# A nanobody interface on Chlamydia caviae demethylmenaquinone methyltransferase

A loop aspartate, preceded by a proline and an isoleucine, marks the site addressed here on demethylmenaquinone methyltransferase from Chlamydia caviae. Nearby strands contribute further nonpolar side chains. All structures and changes in binding described here are computed predictions, and none is measured.

Target sequence: MQLSTNKPDLQEMFDSLAPKYDRINSILSLGMHHLWNRKFSKMLGKSECLLDLCSGTGKVAYRYIHDYPKSQAILVDFSSNMLAIAKQRYPKAPFTFIEGDIAQLPIDQESHTLAAISYGLRNLPDRKNALNEIHRILKPNGCLGILELTSPSDNHPMYLAHRLYLKFLVPLIGRLCSKNKQAYHYLAESIKNLPKDDYLEQLFKDAQFQISKKRKFAFGAATIWILQKI

Starting nanobody: DVQLVESGGGLVQAGGSLRLSCAASGFTFSRKALYWGRQAPGKGREWVSGISDTGGRTAYASSVKGRFTISRDNAKNTLYLQMNNLKPEDTALYYCAKETGDDSDFFYWGQGTQVTVSS

In silico complex, binder last:
């Protein structure tokens, strides 16, 4: 099994980030991630169960249950600390927690109608195998929602402003508050490695998904896709 | 028609081991992922471990990882949980489970087998 070619022990890194994870995402999203989570929940649509992959601290799954109160959610993350925070934060929510690698889940083929990944796809060491596993788990015509931080198109007039913000301000904030070197190293790497839409969309197509909806926010800093299993 | 019958529970001292079994009937065992869950007194039921239909993929809650091993024997329609280095906090009613497809519940659970770990 191959975990990562360039960053050993991603599980240990995300476990160490878990206490600061929400603050890191707020910095990366300019504080707008709660608005994007709301739109994502609406675009996902009603289902009896959401399979929240790379669930982190559970904010997206909780927003989904708020919008669809009769639903339940399965939260999957390979970080035990992330899931522990979600359980502590939302003790009454209708959540089931599975600690695992989304590229190798013990979940039946064609057993789910709706899955979601929010803010996790860019960090996966093998995105293709993860997408193939999700494809296997989804029922025919099942849907995968993806919400991700993305790099604006080079053609967009705000590209340079967005790049300067990420390049200059976020590391500066990190140095001013630098009691956790791993958290701020993660911020710096996240800025360097923001994926472009075109790259991700080719991966979706290769994994036998069709894009049914796409919406960009903050001049391309975040993108939501709703994919359908072909 | 579906039956999941757990056995192998009991009283054991801390540091000890138990092997739980779950005999399954009423569905095609070899085509279904299976799970163990547990419920400690006064707490909600929690997921413990899962195993794919072939046994090739397993996952564990962090509280049991490295101590518990899930396995299955598809020829005998039986799911197992080997529990080593047991701790008092492992005291619970242990259930095996499968996915239902039923709108009202995600898992179908067996009746459970009691595990009690004394200090």
């Amino acid at each position: 099994m191959q975990l990562s070619t360039n960053k050993p022990d991603l599980q240990e890194m995300f476990d160490s980030l878990a206490p600061k994870y929400d603050r890191i995402n707020s910095i990366l999203s300019l504080g707008m991630h709660h608005l994007w989570n709301r739109k994502f929940s609406k675009m996902l649509g009603k289902s009896e169960c959401l399979l929240d992959l790379c669930s982190g601290t559970g904010k997206v799954a909780y927003r989904y249950i708020h919008d669809y109160p009769k639903s339940q959610a399965i939260l999957v993350d390979f970080s035990s600390n992330m899931l522990a925070i979600a359980k502590q934060r939302y003790p009454k929510a209708p959540f089931t927690f599975i600690e695992g690698d989304i590229a190798q889940l013990p979940i039946d083929q064609e057993s789910h109608t709706l899955a979601a990944i929010s803010y996790g796809l860019r960090n996966l060491p093998d995105r293709k195998n993860a997408l193939n596993e999700i494809h296997r788990i989804l029922k025919p015509n099942g849907c995968l929602g993806i919400l991700e931080l993305t790099s604006p198109s080079d053609n967009h007039p705000m590209y340079l402003a967005h790049r300067l913000y990420l390049k200059f301000l976020v590391p500066l904030i990190g140095r001013l508050c630098s009691k956790n070197k791993q958290a701020y190293h993660y911020l710096a790497e996240s800025i360097k490695n923001l994926p472009k839409d075109d790259y991700l969309e080719q991966l979706f197509k290769d994994a036998q998904f069709q894009i049914s909806k796409k919406r960009k926010f903050a001049f391309g800093a975040a993108t939501i896709w709703i994919l359908q299993k072909i | 028609d579906v039956q999941l019958v757990e056995s192998g529970g009991g009283l054991v001292q801390a540091g000890g081991s138990l092997r739980l079994s779950c005999a399954a009937s009423g569905f095609t065992f070899s085509r279904k992922a299976l799970y163990w869950g547990r419920q400690a007194p006064g707490k909600g039921r929690e997921w413990v471990s899962g195993i794919s239909d072939t046994g090739g993929r397993t996952a564990y809650a962090s509280s049991v990882k490295g101590r518990f091993t899930i396995s299955r024997d598809n020829a005998k329609n039986t799911l197992y949980l080997q529990m080593n280095n047991l701790k008092p906090e492992d005291t619970a009613l242990y259930y095996c489970a499968k996915e239902t497809g039923d709108d009202s519940d995600f898992f179908y659970w067996g009746q459970g087998t009691q595990v009690t770990v004394s200090s």

Numbering runs sequentially along each chain and follows no antibody scheme. Target residues are labelled as such, and all others belong to the binder. Each variant is made from the best design so far, the incumbent, and compared with it.

## CDR3 and CDR1 at the aspartate loop

The first variant, E99Q, replaces a CDR3 glutamate that lies close to the like charge of target D108. Predicted affinity increases greatly, and the variant becomes the incumbent. Q99 rests against target D108 and hydrogen-bonds to its backbone and to target S111. The neutral amide probably removes repulsion while keeping the reach needed to meet the loop.

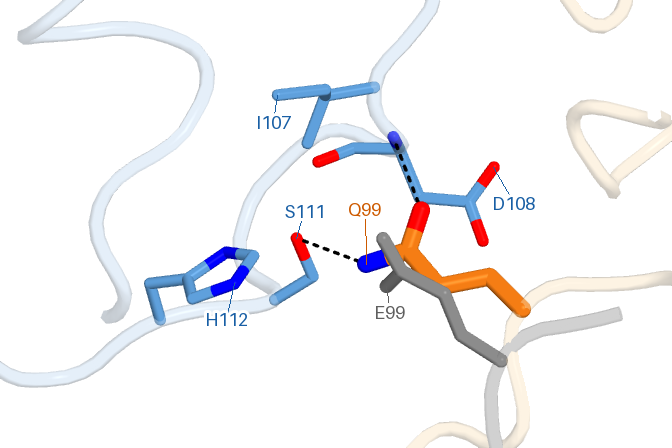
E99Q, with the old side chain in gray, the new one in orange, and target I107, D108, S111 and H112 in blue. Dashes in these pictures mark polar contacts in a single prediction; the text follows the consensus of the predictions, so the two can differ.

Q99H exchanges that amide, bonded to target D108 and S111, for an imidazole ring. The variant comes out behind in the prediction, so Q99 stays. Histidine only grazes the loop, and the salt bridge from K32 to target D108 disappears. The rigid ring may be unable to place its polar atoms as glutamine does.

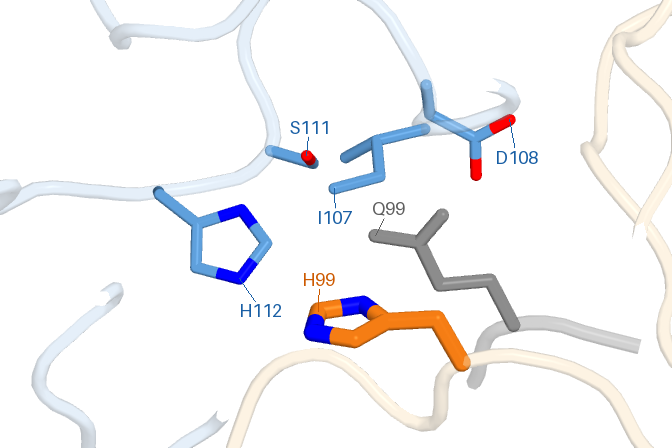
Q99H beside target I107, D108, S111 and H112.

A33S adds a hydroxyl to a CDR1 residue whose backbone hydrogen-bonds to target D108. The replacement is predicted to be beneficial and is kept. S33 retains that bond and adds others to target D108 and the backbone of target P106, suggesting that a small polar group fits here.

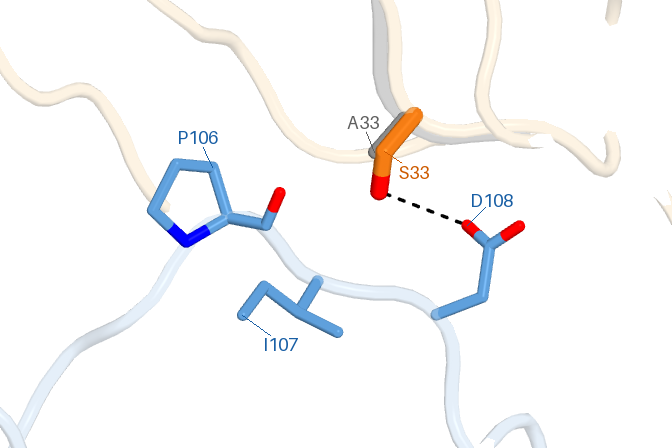
A33S with target P106, I107 and D108.

## CDR2, CDR1 and the neighboring strands

K32R alters the CDR1 lysine paired with target D108, while T54S and G56D alter CDR2, where T54 has no persistent contact and G56 brushes target Q104. Predicted affinity increases slightly, and all three are carried forward. R32 preserves the salt bridge, S54 remains free of the target, and the D56 backbone bonds to target Q104. The gain cannot be assigned to any one replacement.

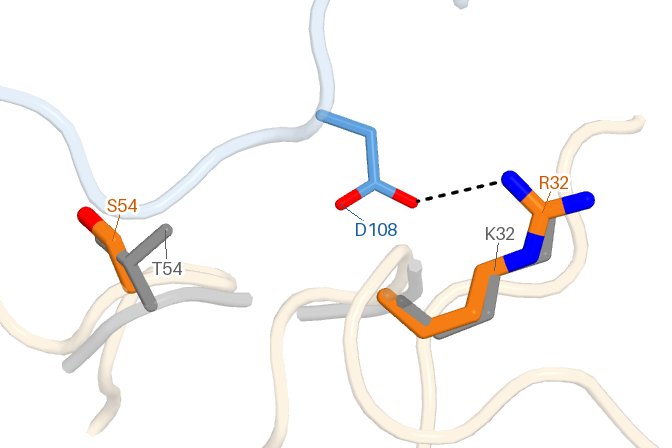
K32R and T54S, shown with target D108.

The next variant combines Y35W, Q99S and F106S. In CDR1, Y35 bonds to the backbone of target P106. In CDR3, Q99 engages target D108 and S111, and F106 lies against target I74, I98, I107 and H112. The combination is less likely to bind, by the model, and is dropped. The binder shifts, with W35 keeping the backbone bond and reaching target I98, while both new serines make only marginal contact. Shortening the two CDR3 side chains plausibly costs polar and nonpolar contact, although the effects are not separated.

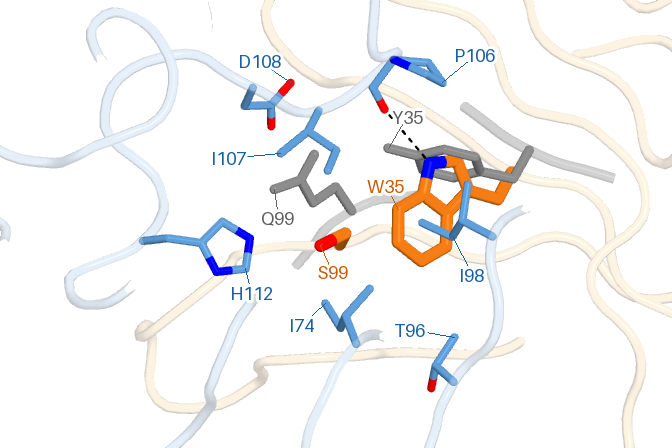
Y35W and Q99S among target I74, T96, I98, P106, I107, D108 and H112.

T58I changes a CDR2 residue with no lasting target contact. It comes out slightly ahead in the prediction and joins the incumbent. I58 also stays clear of the target, so the contacts do not explain the gain.

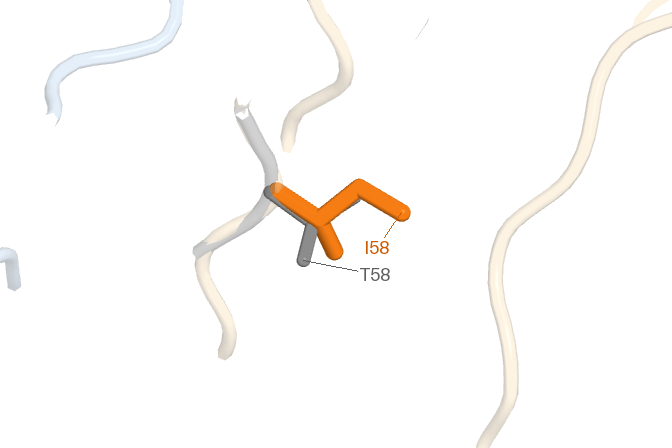
T58I, with no target residue near enough to draw.

A59E replaces a CDR2 alanine resting on target P106. It comes with D103Y and S104H in CDR3, where D103 bonds to target T113 and the S104 backbone to target Q72. The set is predicted to be neutral and is not adopted. E59 adds hydrogen bonds to target Q104 and the backbone of target D101, Y103 leans on target E48, and H104 keeps the backbone bond. The new bonds may merely repay the cost of taking polar groups out of water.

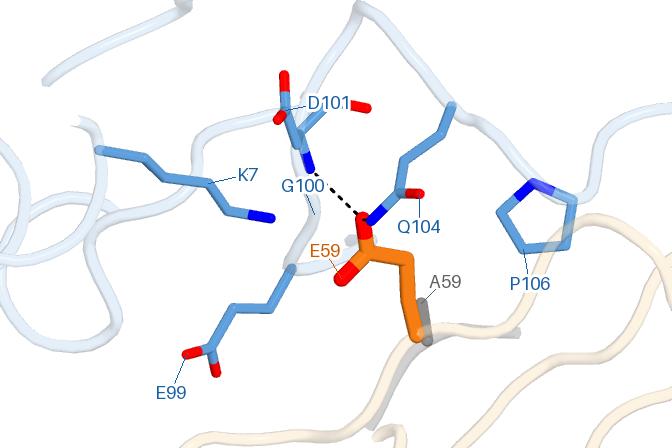
A59E near target K7, E99, G100, D101, Q104 and P106.

## The aspartate loop and its rim

S33Y, Q99K and S104T together replace the serine bonded to target P106 and D108, the glutamine bonded to target D108 and S111, and the serine whose backbone meets target Q72. Predicted affinity decreases sharply, and the incumbent stands. The model cannot place this binder reliably, so its contacts are unknown. Crowding of the loop by tyrosine or lysine is one possible cause.

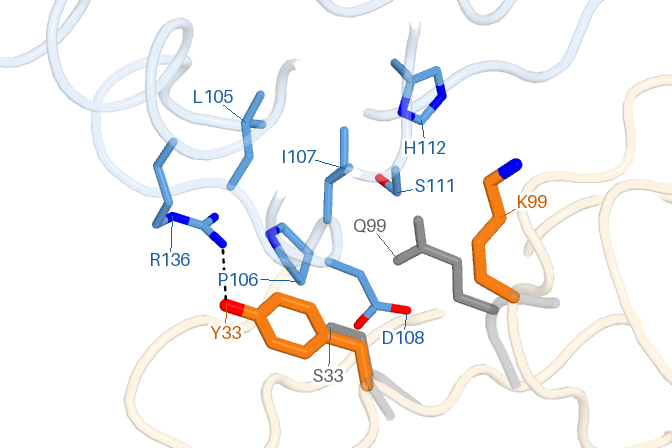
S33Y and Q99K with target L105, P106, I107, D108, S111, H112 and R136.

R31K swaps basic side chains at a CDR1 position that only skims target D108. Predicted binding is essentially unchanged, and the variant is set aside. K31 is just as peripheral, which is consistent with the lack of effect.

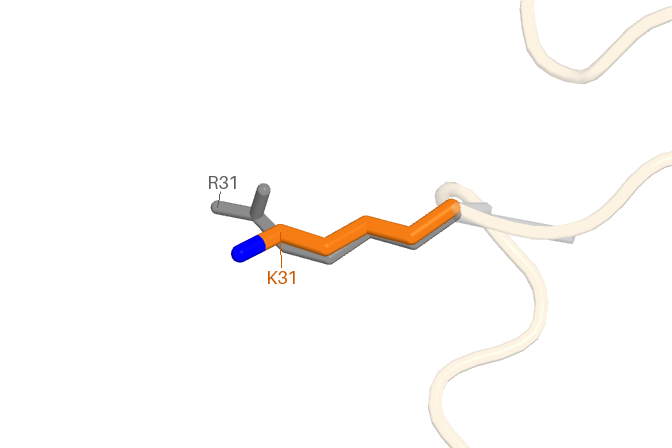
R31K, with no target residue within drawing range.

S33A removes the hydroxyl from the serine bonded to target P106 and D108. The reversal is predicted to be neutral, and S33 stays. Alanine keeps only the backbone bond to target D108. The earlier advantage of serine therefore appears modest or dependent on the surrounding sequence.

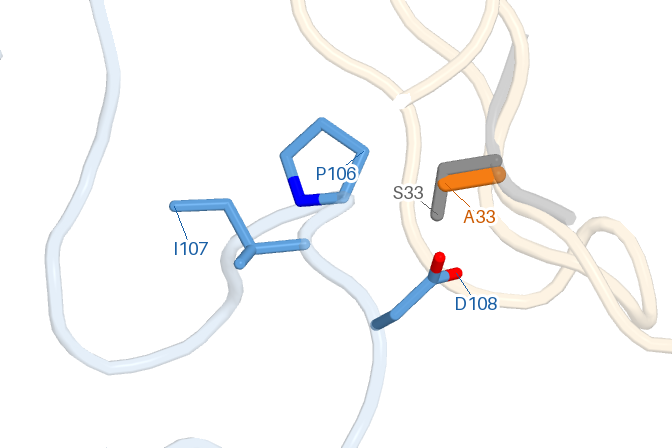
S33A beside target P106, I107 and D108.

R31K returns, accompanied by G101N and D102R in CDR3. Of the old residues, R31 grazes target D108 and the others have no steady partner. This variant comes out slightly ahead in the prediction and becomes the incumbent. The contacts are unchanged and offer no explanation. Since R31K alone is neutral, the CDR3 pair or the combination may be responsible.

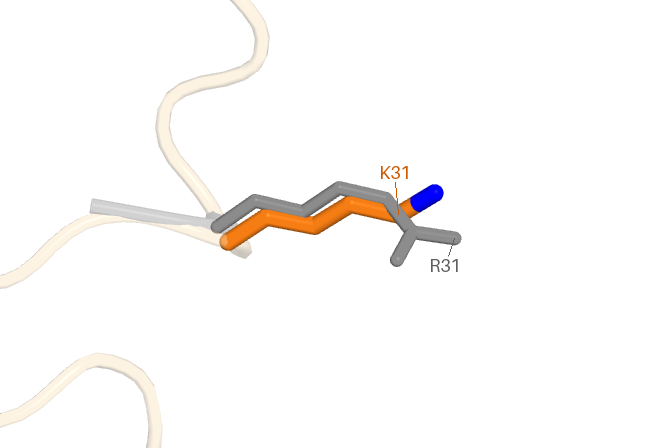
R31K in the combined variant, with no target residue close enough to show.

Q99E restores the acid in place of the amide bonded to target D108 and S111. The replacement is predicted to be deleterious and is rejected. E99 still bonds to the backbone of target D108, but it loses target S111 and brings like charges together again. Because the two side chains are nearly the same shape, charge and hydrogen bonding are the likely causes.

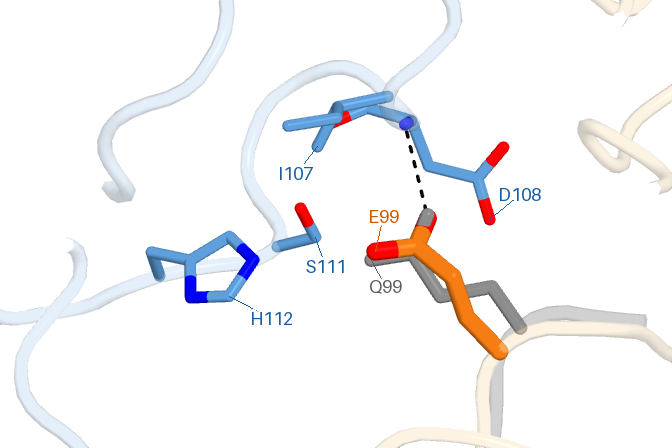
Q99E with target I107, D108, S111 and H112.

K31R reverses the replacement at the fringe of target D108. Predicted affinity holds level, and K31 is retained. Arginine again makes only glancing contact, so either basic residue seems acceptable.

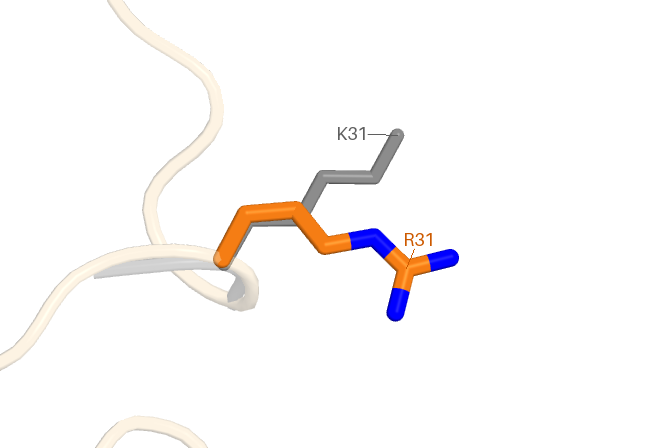
K31R, with no target residue near enough to appear.

S33A, S54T and Q99L change the serine bonded to target D108, a CDR2 serine without steady contact, and the glutamine bonded to target D108 and S111. Predicted affinity decreases, and none is kept. A33 keeps its backbone bond, T54 finds no partner, and L99 only brushes target I74, I107 and H112. As S33A alone is neutral in an earlier incumbent, loss of the amide is the likeliest cause, though it is not isolated.

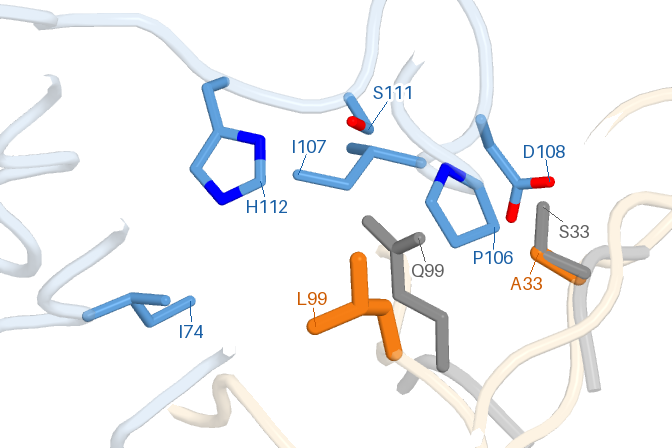
Q99L and S33A among target I74, P106, I107, D108, S111 and H112.

## The strand edges and the adjoining loop

A59N puts an amide on the CDR2 residue lying against target P106. The variant ties with the incumbent in the prediction and is not adopted. N59 keeps that contact and bonds to the backbone of target E99. As in the variant containing A59E, extra polar contact here brings no evident benefit.

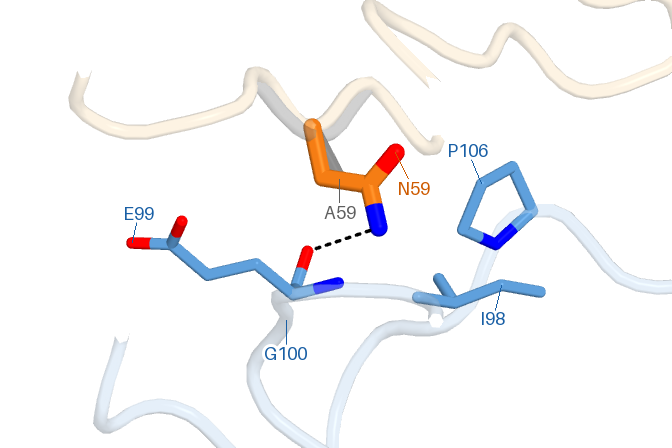
A59N with target I98, E99, G100 and P106.

D105A trims a CDR3 aspartate in faint contact with target Q72. By the model, the variant is about as likely to bind, so D105 stays. A105 settles against target Q72, and its backbone bonds to target Q72 and T96. Meanwhile Q99 trades its usual partners for target H112. These changes may offset one another, and they suggest that glutamine can serve in more than one arrangement.

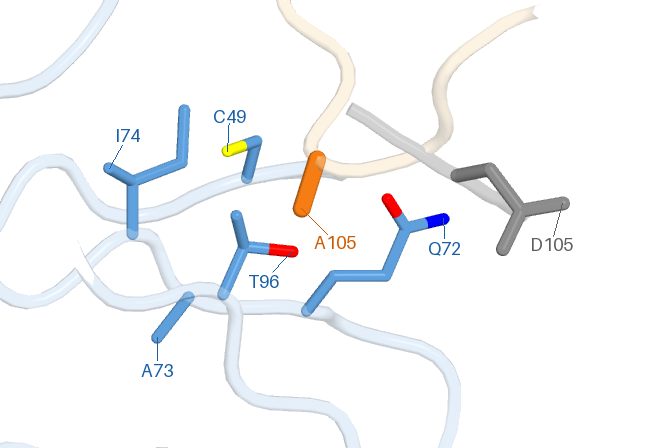
D105A, with the old binder laid onto the new pose, near target C49, Q72, A73, I74 and T96.

S52Y, Q99Y and F106N replace a CDR2 serine grazing target P106, the glutamine at target D108 and S111, and the phenylalanine covering target I74, I98, I107 and H112. The variant falls far behind in the prediction and is discarded. No dependable binding geometry emerges. Added bulk at the loop and loss of nonpolar contact could both contribute.

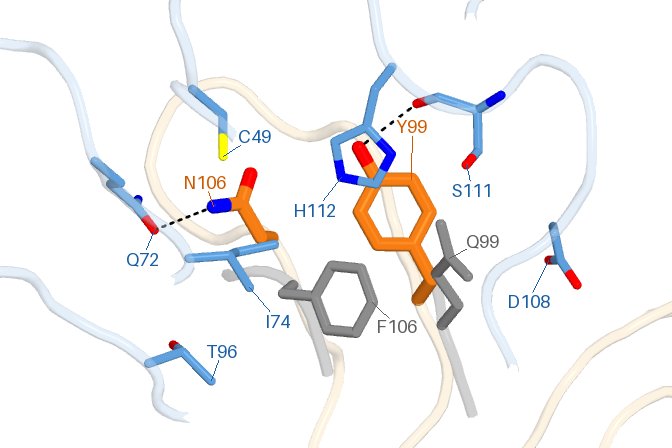
F106N and Q99Y with target C49, Q72, I74, T96, D108, S111 and H112.

S33E places a glutamate where serine hydrogen-bonds to target D108. It is predicted to be strongly deleterious, and S33 remains. The binder's placement becomes uncertain, so no new contacts can be trusted. Given that alanine and serine both fit, the longer acidic side chain probably crowds the loop, repels target D108, or both.

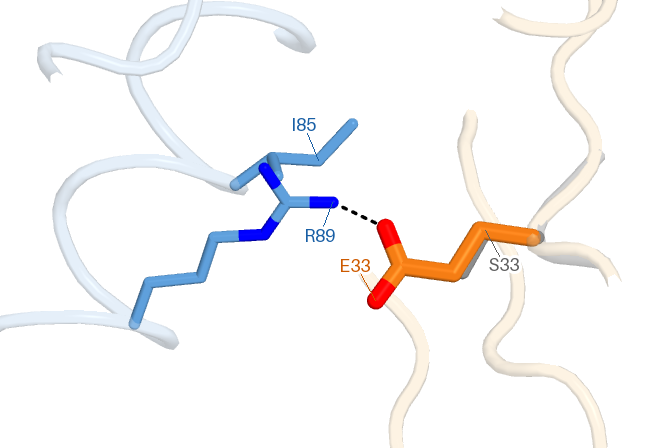
S33E, with the old binder laid onto the new pose and target I85 and R89 drawn.

## The whole interface

The best design is the incumbent established by R31K, G101N and D102R, which also carries K32R, A33S, T54S, G56D, T58I and E99Q. It comes out far ahead of the start in the prediction, and its interface is modelled with confidence.

Final sequence: DVQLVESGGGLVQAGGSLRLSCAASGFTFSKRSLYWGRQAPGKGREWVSGISDSGDRIAYASSVKGRFTISRDNAKNTLYLQMNNLKPEDTALYYCAKQTNRDSDFFYWGQGTQVTVSS

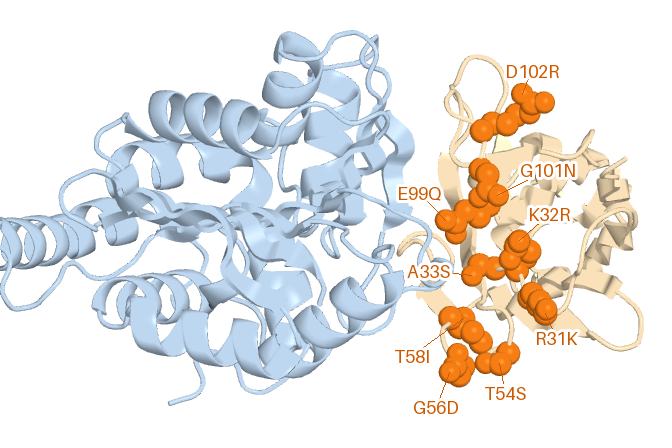
The final complex, with the target in pale blue, the binder in pale orange, and side chains that differ from the start as orange spheres.

The predictions favor a binder that meets the loop around target D108 with a neutral amide at position 99 and a small residue at position 33. Glutamine gives the largest predicted gain and outperforms glutamate and histidine in direct comparisons. At position 33, serine has at most a context-dependent edge over alanine. Lysine or arginine at position 32 supplies a salt bridge to target D108, and Y35 bonds to the backbone of target P106.

Around this loop, the favored design keeps aromatic side chains on the strands: F106 on the patch that includes target I74 and I98, framework W47 on target I98, and F107 on target T96. R57 pairs with target E133, and framework S62 bonds to target S80 and E99. Support for these residues is mainly structural, since F106 changes only in combinations and the others are never varied. Positions 31, 59 and 105 tolerate the replacements tried. The predictions disfavor an acid at position 33 or 99, as well as combinations that put bulky side chains against the loop or replace Q99 and F106 together.